User: The target is a DUF2835 family protein from Alteromonadaceae.

Target sequence: MKTYTFTLNMPYAECQDLYAEQIRFVIVRAHTGEKLQLPKENLKRFLLPNGLVGHFELKVNAQNKIISLQKLHIL

Starting antibody Fv, numbered sequentially along each chain (H: heavy, L: light): VH: QVQLVQSGAEVKKPGASVKVSCKASGYTFTDFEMHWVRQAPGQGLEWMGWIDPESGKTNYAQKVQGRVTMTADTSTSTAYMDLRSLRSDDTAVYYCARHSLGKGLDVWGQGTTVTVSS VL: DIVMTQTPLSLSVTPGQPASISCKSSQSFDRPLLILLILWYLQKPGQPPQLLIYENSNRASGVPDRFSGSGSGTDFTLKISRVEAEDVGIYYCMQDSVTPLTFGQGTKVEIK

Predicted complex (target, then binder):
Amino acid sequence: MKTYTFTLNMPYAECQDLYAEQIRFVIVRAHTGEKLQLPKENLKRFLLPNGLVGHFELKVNAQNKIISLQKLHIL
Amino acid sequence: QVQLVQSGAEVKKPGASVKVSCKASGYTFTDFEMHWVRQAPGQGLEWMGWIDPESGKTNYAQKVQGRVTMTADTSTSTAYMDLRSLRSDDTAVYYCARHSLGKGLDVWGQGTTVTVSS
Amino acid sequence: DIVMTQTPLSLSVTPGQPASISCKSSQSFDRPLLILLILWYLQKPGQPPQLLIYENSNRASGVPDRFSGSGSGTDFTLKISRVEAEDVGIYYCMQDSVTPLTFGQGTKVEIK
């Protein structure tokens, strides 16, 4: 089990790739520096009228299957 | 230990159909897409499509759209590719390949030669 | 569709000498959520393709360090620092960022 965290702060207008039919994956950068390839649908559910904003926690198994992706709340 | 084992070679006439199997072992079959890629004699690699074994969702290359059906049997961890209305230019080696997030097509089957001739 | 163009299409290399293969994509992505990351495969004679490089520059497990990948945008390169007899085969670049997945035409590497 590996855990990554990342932050997004994207205005709605910058999220157009989440709706492009031919695009299957998006790339985010973990706070530890890794580039993380994610199915676009995993992020699309967090998109709001004010954009894609938040701190996220991604858990993957040893085979790089996504176990969970969650938006973190204020600590 | 991750392995994809495909069914044996096929010889078919134009107009027939072929169904190639791909049995997965050493990993959780439903966790990864299965892709199919073919290679005509002396030619490059041509992507044909994928199936998500968990949901059954598929995506087919335009060139074979309407003639191909990809299925998965989760009880046997086996993917299938059914290509119909065969033509001589369908003669190729057909590969199954697992898609691993971030690593592309990381595990390939041994290939299945399909020969279509009169 | 993203077209992947390889050069050269054929290489004849003296054993122990370096080899370099170029792969150029017809498009690049330079947006916050989309970066083109490519893969390199080797298909040895009579075998299925095997993964060499993923995410432009990361070696797959078991791949010797004489193989290196580099590049970004539309221009990507595979280098073999010292070609050995076991490196003979056809090398392909590939992208899986968008459907359809597309391969380069292949580069045949031979020992002379």

Advisor: All structures and changes in binding here are predictions, not measurements.

User: What happens with H:E33W and L:R31H together?

Advisor: The pair ranks far worse than the start. In the starting design, H:Glu33 in CDR-H1 forms a salt bridge with target Arg24, and L:Arg31 in CDR-L1 forms one with target Asp17. The variant cannot be placed reliably on the target, so its contacts are unknown. Giving up both charge pairs is a plausible cause, though the effects cannot be separated.

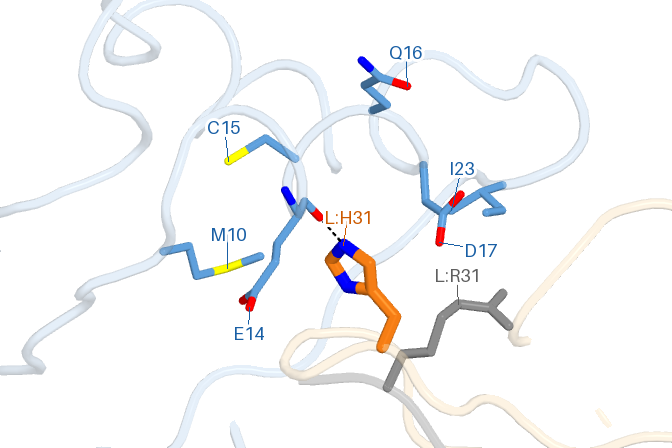
L:R31H near target Glu14 and Asp17, with the old side chain gray, the new one orange and target residues blue. Dashes in these pictures mark polar contacts in a single prediction; the text goes by what most predictions agree on, which may be fewer bonds.

User: How about L:P32N with L:L34R, both in CDR-L1?

Advisor: Predicted binding is weaker, so the start remains the current lead. L:Pro32 only grazes the target, whereas asparagine rests on target Met10 and hydrogen-bonds to Glu14. L:Arg34 keeps the leucine's packing on target Asp17 and Ile23 and adds a salt bridge to Asp17. These apparent gains do not explain the result; losing proline's rigidity may be a hidden cost.

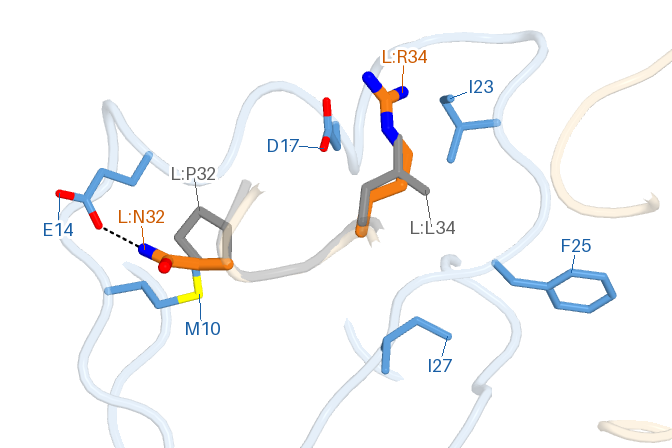
L:P32N and L:L34R with target Met10, Glu14, Asp17 and Ile23.

User: What do H:D31Y and H:E33Y do?

Advisor: They are strongly disfavored by the calculation. In the current lead, these CDR-H1 acids pair with target Lys65 and Arg24, respectively. Tyrosine is bulky and cannot replace their charge, and no dependable bound structure emerges. Both steps that replace H:Glu33 with an aromatic residue fare badly, suggesting that its salt bridge matters, although neither tests it alone.

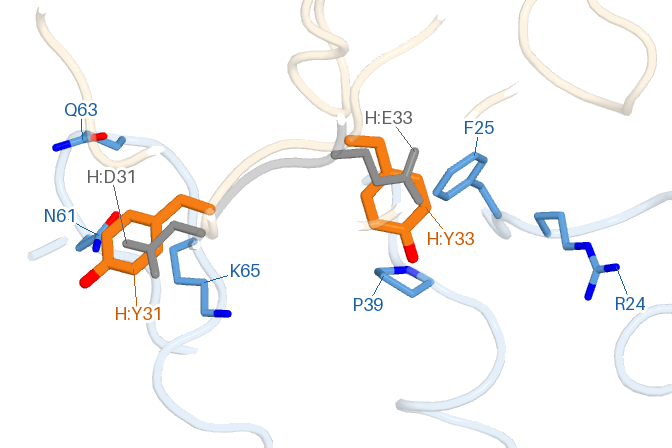
H:D31Y and H:E33Y near target Arg24, Gln63 and Lys65.

User: And L:R31H paired with L:L33K?

Advisor: This step ranks about level with the current lead, which stays. L:His31 trades the salt bridge to target Asp17 for a hydrogen bond and packing with Glu14. L:Lys33 keeps the leucine's contacts with target Met10 and Val26 and its backbone bond to Ile27, and also reaches Leu8, presumably using its long hydrocarbon stem. Since L:R31H is tolerated here, H:E33W looks the likelier problem in the first step.

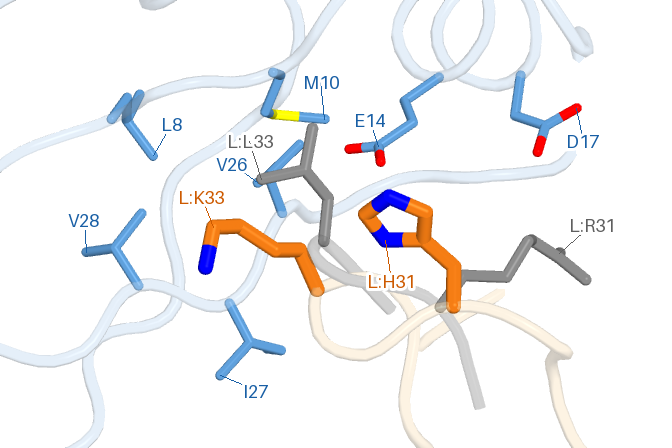
L:R31H and L:L33K with target Leu8, Met10, Glu14, Asp17 and Val26.

User: What comes of L:L33I with L:D96Y?

Advisor: The combination is predicted to impair binding. L:Leu33 lies against target Met10 and Val26, while L:Asp96 in CDR-L3 only brushes Phe25 and Gln37. The variant's placement is too uncertain to read new contacts. Either the altered branching of isoleucine or the bulk of tyrosine could be responsible.

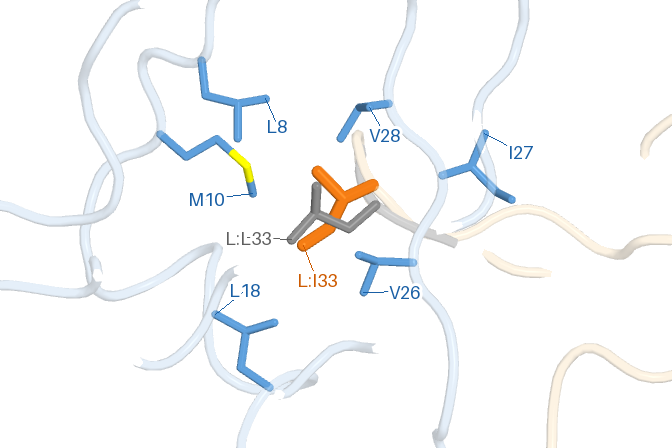
L:L33I among target Met10, Leu18, Val26 and Ile27.

User: What about H:E54D alone?

Advisor: Predicted binding is essentially unchanged, and the substitution is not kept. This CDR-H2 position makes no lasting target contact with either acid, which may be why shortening it matters little. Elsewhere, L:Leu34 loses its packing on target Asp17 at no evident cost.

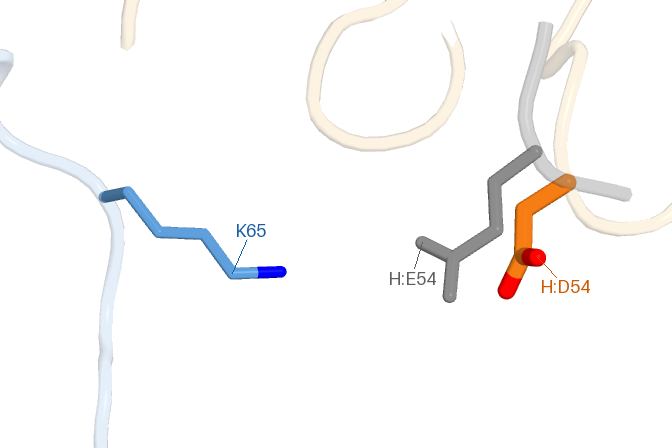
H:E54D shown with target Lys65.

User: How do H:K103S and L:V98T fare?

Advisor: They rank about the same, leaving the current lead in place. H:Lys103 in CDR-H3 has only a glancing contact with target Asn64, and serine has no stable one. In CDR-L3, threonine is close to valine in shape and sits on the same target residues, Gln22 and Ile23.

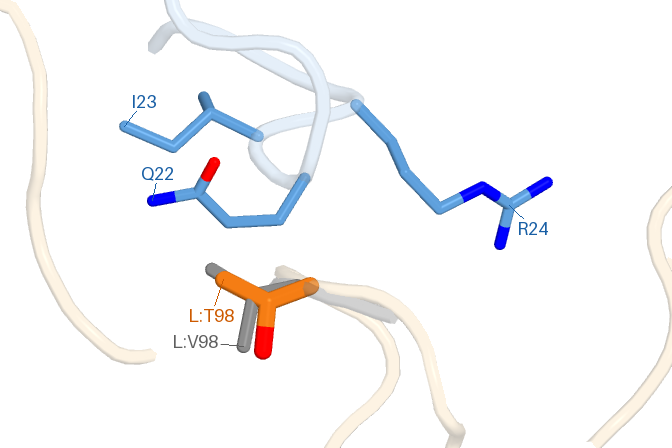
L:V98T beside target Gln22, Ile23 and Arg24.

User: What does H:G102N do in CDR-H3?

Advisor: It is neither favored nor disfavored by the calculation, and it is not carried forward. Asparagine preserves glycine's backbone hydrogen bond to target Gln37, adds hydrogen bonds to the backbone of Lys35 and Gln37, and packs against Leu36 and Gln37. The extra contacts bring no clear benefit, perhaps because the amide must give up bonds to water to make them.

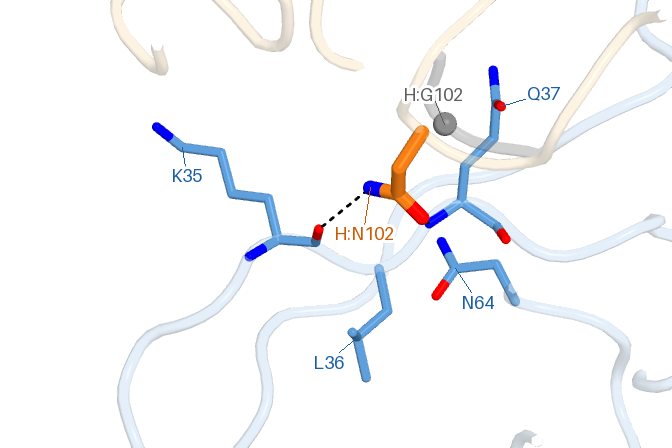
H:G102N with target Lys35, Leu36 and Gln37.

User: And H:F32H together with L:L33I?

Advisor: The ranking hardly moves, so the start is still the current lead. H:His32 in CDR-H1 has less contact with target Gln63 than phenylalanine does. L:Ile33 retains the packing on target Met10 and Val26 and the backbone bond to Ile27. Target Arg24 meanwhile exchanges H:Trp50 for partners in CDR-L3. This tolerance of isoleucine points toward L:D96Y as the trouble in the earlier pairing.

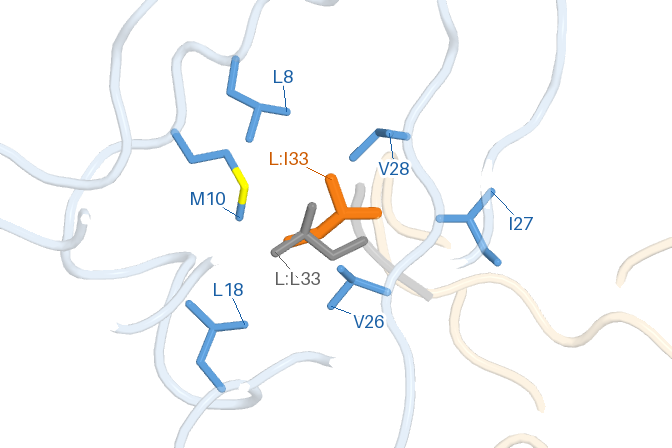
L:L33I with target Leu8, Met10, Val26 and Ile27.

User: What is the effect of L:S97L?

Advisor: It is predicted to improve binding, and this variant becomes the current lead. L:Ser97 in CDR-L3 only skims the target from Gln22 to Phe25. Leucine packs against Phe25, and its backbone hydrogen-bonds to that of Arg24. Target Arg24 also gains a backbone hydrogen bond from L:Asp96 and packing from L:Leu101, while losing H:Trp50. A similar rearrangement brings no gain in the previous step, so the nonpolar contact with the Phe25 ring is the likelier source of the benefit.

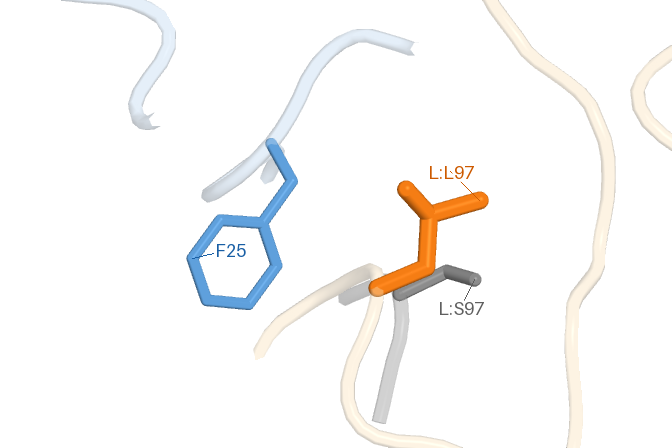
L:S97L next to target Phe25.

User: On that background, what about H:F32H with L:L101F?

Advisor: The pair ranks better, and both substitutions join the current lead. L:Phe101 in CDR-L3 meets target Phe25, an aromatic partner, where leucine lay against Arg24. H:His32 firms up a marginal contact with target Gln63. Elsewhere, H:Arg98 hydrogen-bonds to target Gln63, H:Trp50 returns to Arg24, and L:Leu33 reaches Leu43. The backbone bonds from L:Asp96 and L:Leu97 to target Arg24 disappear, as does L:Leu97's packing on Phe25. H:F32H was part of a neutral pair earlier, which hints that L:L101F matters more, but neither is isolated.

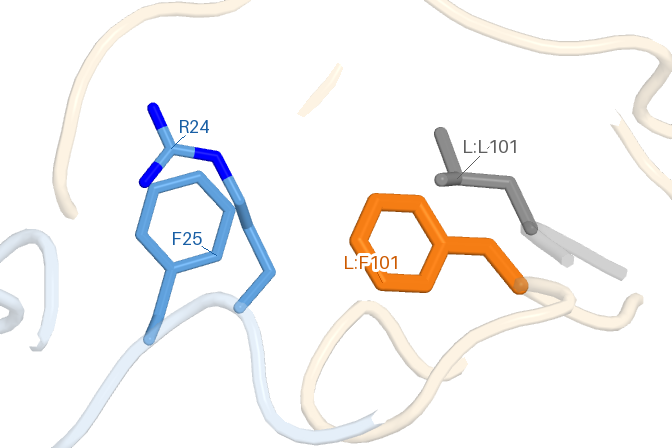
L:L101F with target Arg24 and Phe25.

User: How does H:L101I with L:T99Q compare?

Advisor: Predicted binding is much weaker. H:Leu101 in CDR-H3 nestles among target Phe25, Gln37, Pro39 and Ile66. Isoleucine, which branches closer to the backbone, loses Phe25 and Ile66. L:Gln99 keeps the backbone pairing with target Gln22 but swaps threonine's additional hydrogen bond for packing on Arg24. L:Phe101 also leaves target Phe25, and the hydrogen bonds from H:Arg98 to Gln63 and L:Asp96 to Gln37 vanish. A poorer fit to this hydrophobic patch is plausible, though either substitution may contribute.

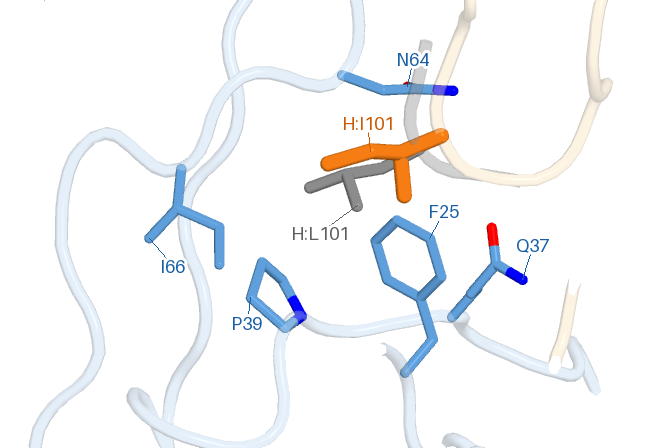
H:L101I among target Phe25, Gln37, Pro39 and Ile66.

User: What about H:L101R with L:L34G?

Advisor: This step ranks far below the current lead. H:Arg101 keeps the leucine's contacts and adds hydrogen bonds to the target backbone at Gln37 and Asn64, but it brings a charge into largely nonpolar surroundings. L:Gly34 gives up the packing on target Ile23, scarcely reaches Asp17 and may loosen CDR-L1; its neighbor L:Leu33 loses target Leu43. Either cost could outweigh the added bonds.

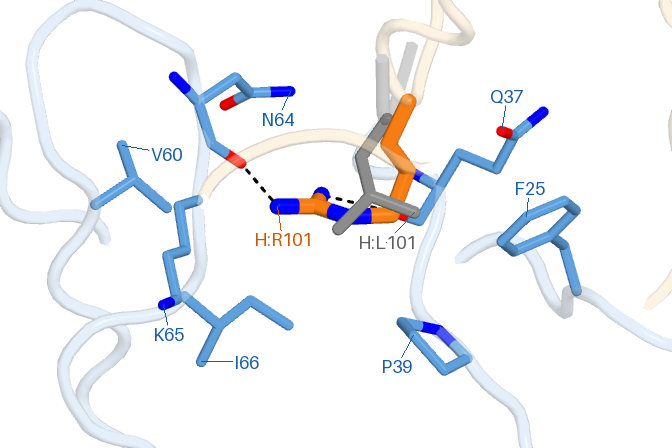
H:L101R with target Phe25, Gln37, Pro39, Asn64 and Ile66.

User: What happens with L:R31P and L:L33Y?

Advisor: They are predicted to impair binding severely. Proline removes the salt bridge to target Asp17 and makes no lasting contact instead. In the current lead, L:Leu33 fits against target Met10, Leu18, Val26 and Leu43. Tyrosine keeps Met10 and the backbone bond to Ile27 and picks up Leu8, but misses the rest of that pocket. The ring may be too large, and proline may also distort the loop.

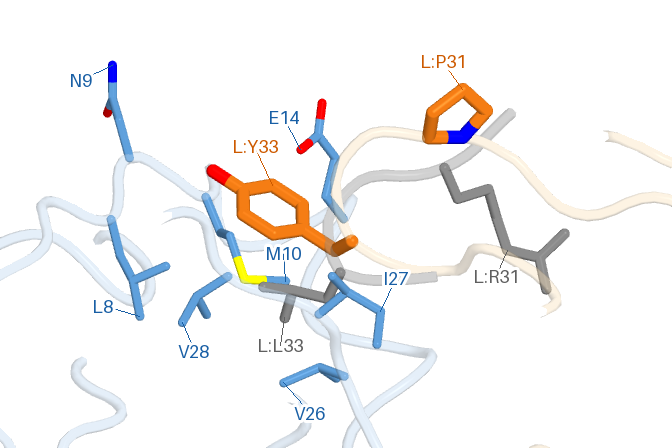
L:R31P and L:L33Y near target Leu8, Met10, Glu14 and Val26.

User: And L:T99S by itself?

Advisor: It ranks on a par with the current lead, so threonine stays. Serine keeps the backbone pairing with target Gln22, loses the additional hydrogen bond to it and touches Arg24. Glutamine shows the same pattern here, which suggests that H:L101I accounts for more of that earlier drop than L:T99Q does.

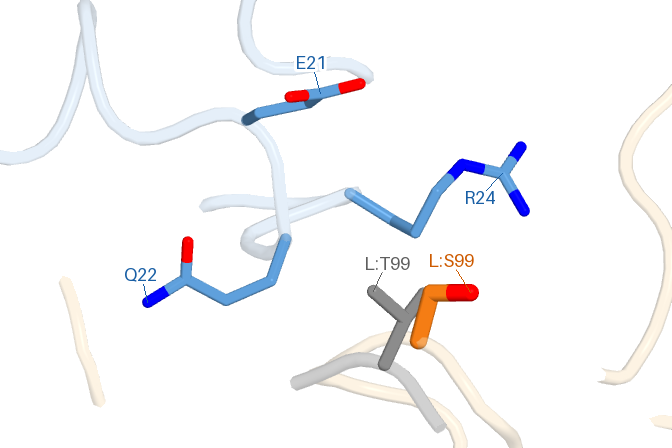
L:T99S beside target Glu21, Gln22 and Arg24.

User: How do H:R98T and L:D96N turn out?

Advisor: The calculation disfavors them heavily. Threonine at the base of CDR-H3 loses arginine's hydrogen bond to target Gln63, and L:Asn96 loses aspartate's hydrogen bond to target Gln37. Target Lys65 also switches its salt bridge from H:Asp31 to H:Glu54. The original charged residues may help position their loops as well as contact the target, but their shares cannot be told apart.

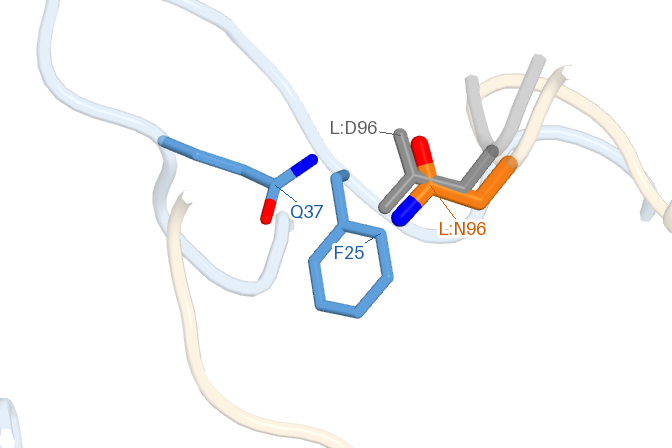
L:D96N with target Phe25 and Gln37.

User: What do H:S100I and L:I35E do?

Advisor: Predicted binding is stronger, and both enter the current lead. L:Ile35 in CDR-L1 rests on target Ile27, whereas glutamate lies along target Lys35 and forms a salt bridge with it. H:Ile100 in CDR-H3, like the serine before it, makes only faint contacts. Target Lys65 changes its acidic partner from H:Asp31 to H:Glu54 and gains packing from H:His32, while L:Leu97 regains its backbone bond to target Arg24. The new charge pair is an appealing explanation, but no variant isolates it.

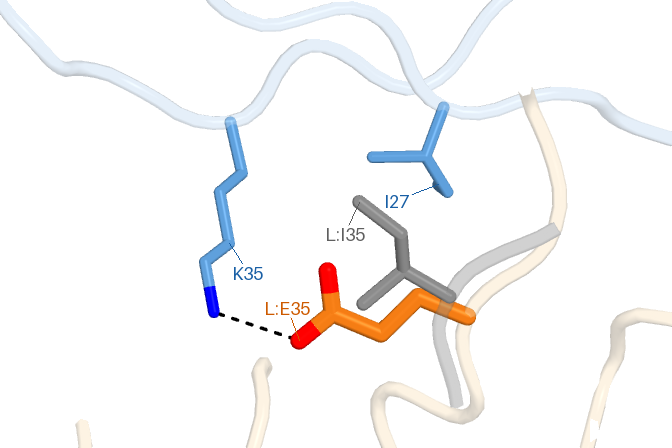
L:I35E with target Ile27 and Lys35.

User: Which design ranks best overall?

Advisor: The one carrying H:F32H, H:S100I, L:I35E, L:S97L and L:L101F. It ranks far better than the start, and its interface is predicted with confidence.

Its sequence: VH: QVQLVQSGAEVKKPGASVKVSCKASGYTFTDHEMHWVRQAPGQGLEWMGWIDPESGKTNYAQKVQGRVTMTADTSTSTAYMDLRSLRSDDTAVYYCARHILGKGLDVWGQGTTVTVSS VL: DIVMTQTPLSLSVTPGQPASISCKSSQSFDRPLLELLILWYLQKPGQPPQLLIYENSNRASGVPDRFSGSGSGTDFTLKISRVEAEDVGIYYCMQDLVTPFTFGQGTKVEIK

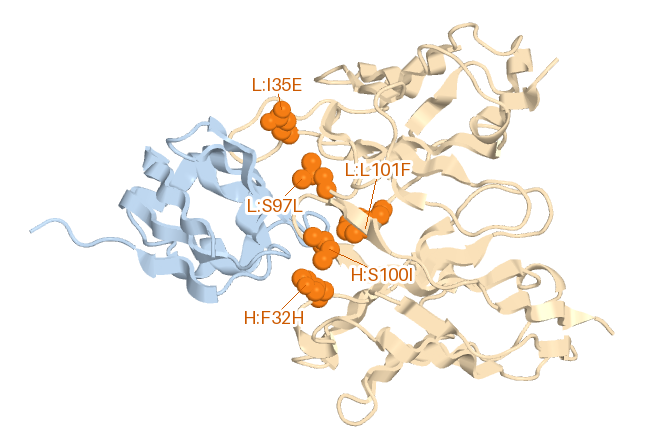
The whole final complex, with the target pale blue, the binder pale orange and side chains that differ from the start as orange spheres.

User: What does this target want from a binder?

Advisor: The predictions favor well-fitted nonpolar side chains at two patches. H:Leu101 covers target Phe25, Pro39 and Ile66, with H:His99 and L:Phe101 also against Phe25. L:Leu33 occupies the pocket of target Met10, Leu18, Val26 and Leu43, while L:Leu34 and L:Leu37 cover nearby Ile23 and Ile27.

Around these patches they favor complementary charges: H:Glu33 for target Arg24, L:Glu35 for Lys35, and H:Glu54 or H:Asp31 for Lys65. L:Arg31 pairs with target Asp17, although histidine appears tolerated there. Backbone hydrogen bonds tie L:Leu33, L:Leu97, L:Thr99 and H:Gly102 to target Ile27, Arg24, Gln22 and Gln37, respectively. Leucine is preferred to serine at L:97, the only gain traced to a single substitution, while conservative changes at L:98 and L:99 matter little.

The warnings all come from paired substitutions, so they are less certain. The predictions argue against aromatics at H:33, isoleucine or arginine at H:101, glycine or arginine at L:34, proline at L:31 together with tyrosine at L:33, and replacing L:Asp96 or H:Arg98. Extra polar contacts alone do not ensure a better rank; the favored designs add them while keeping both hydrophobic patches covered by nonpolar side chains.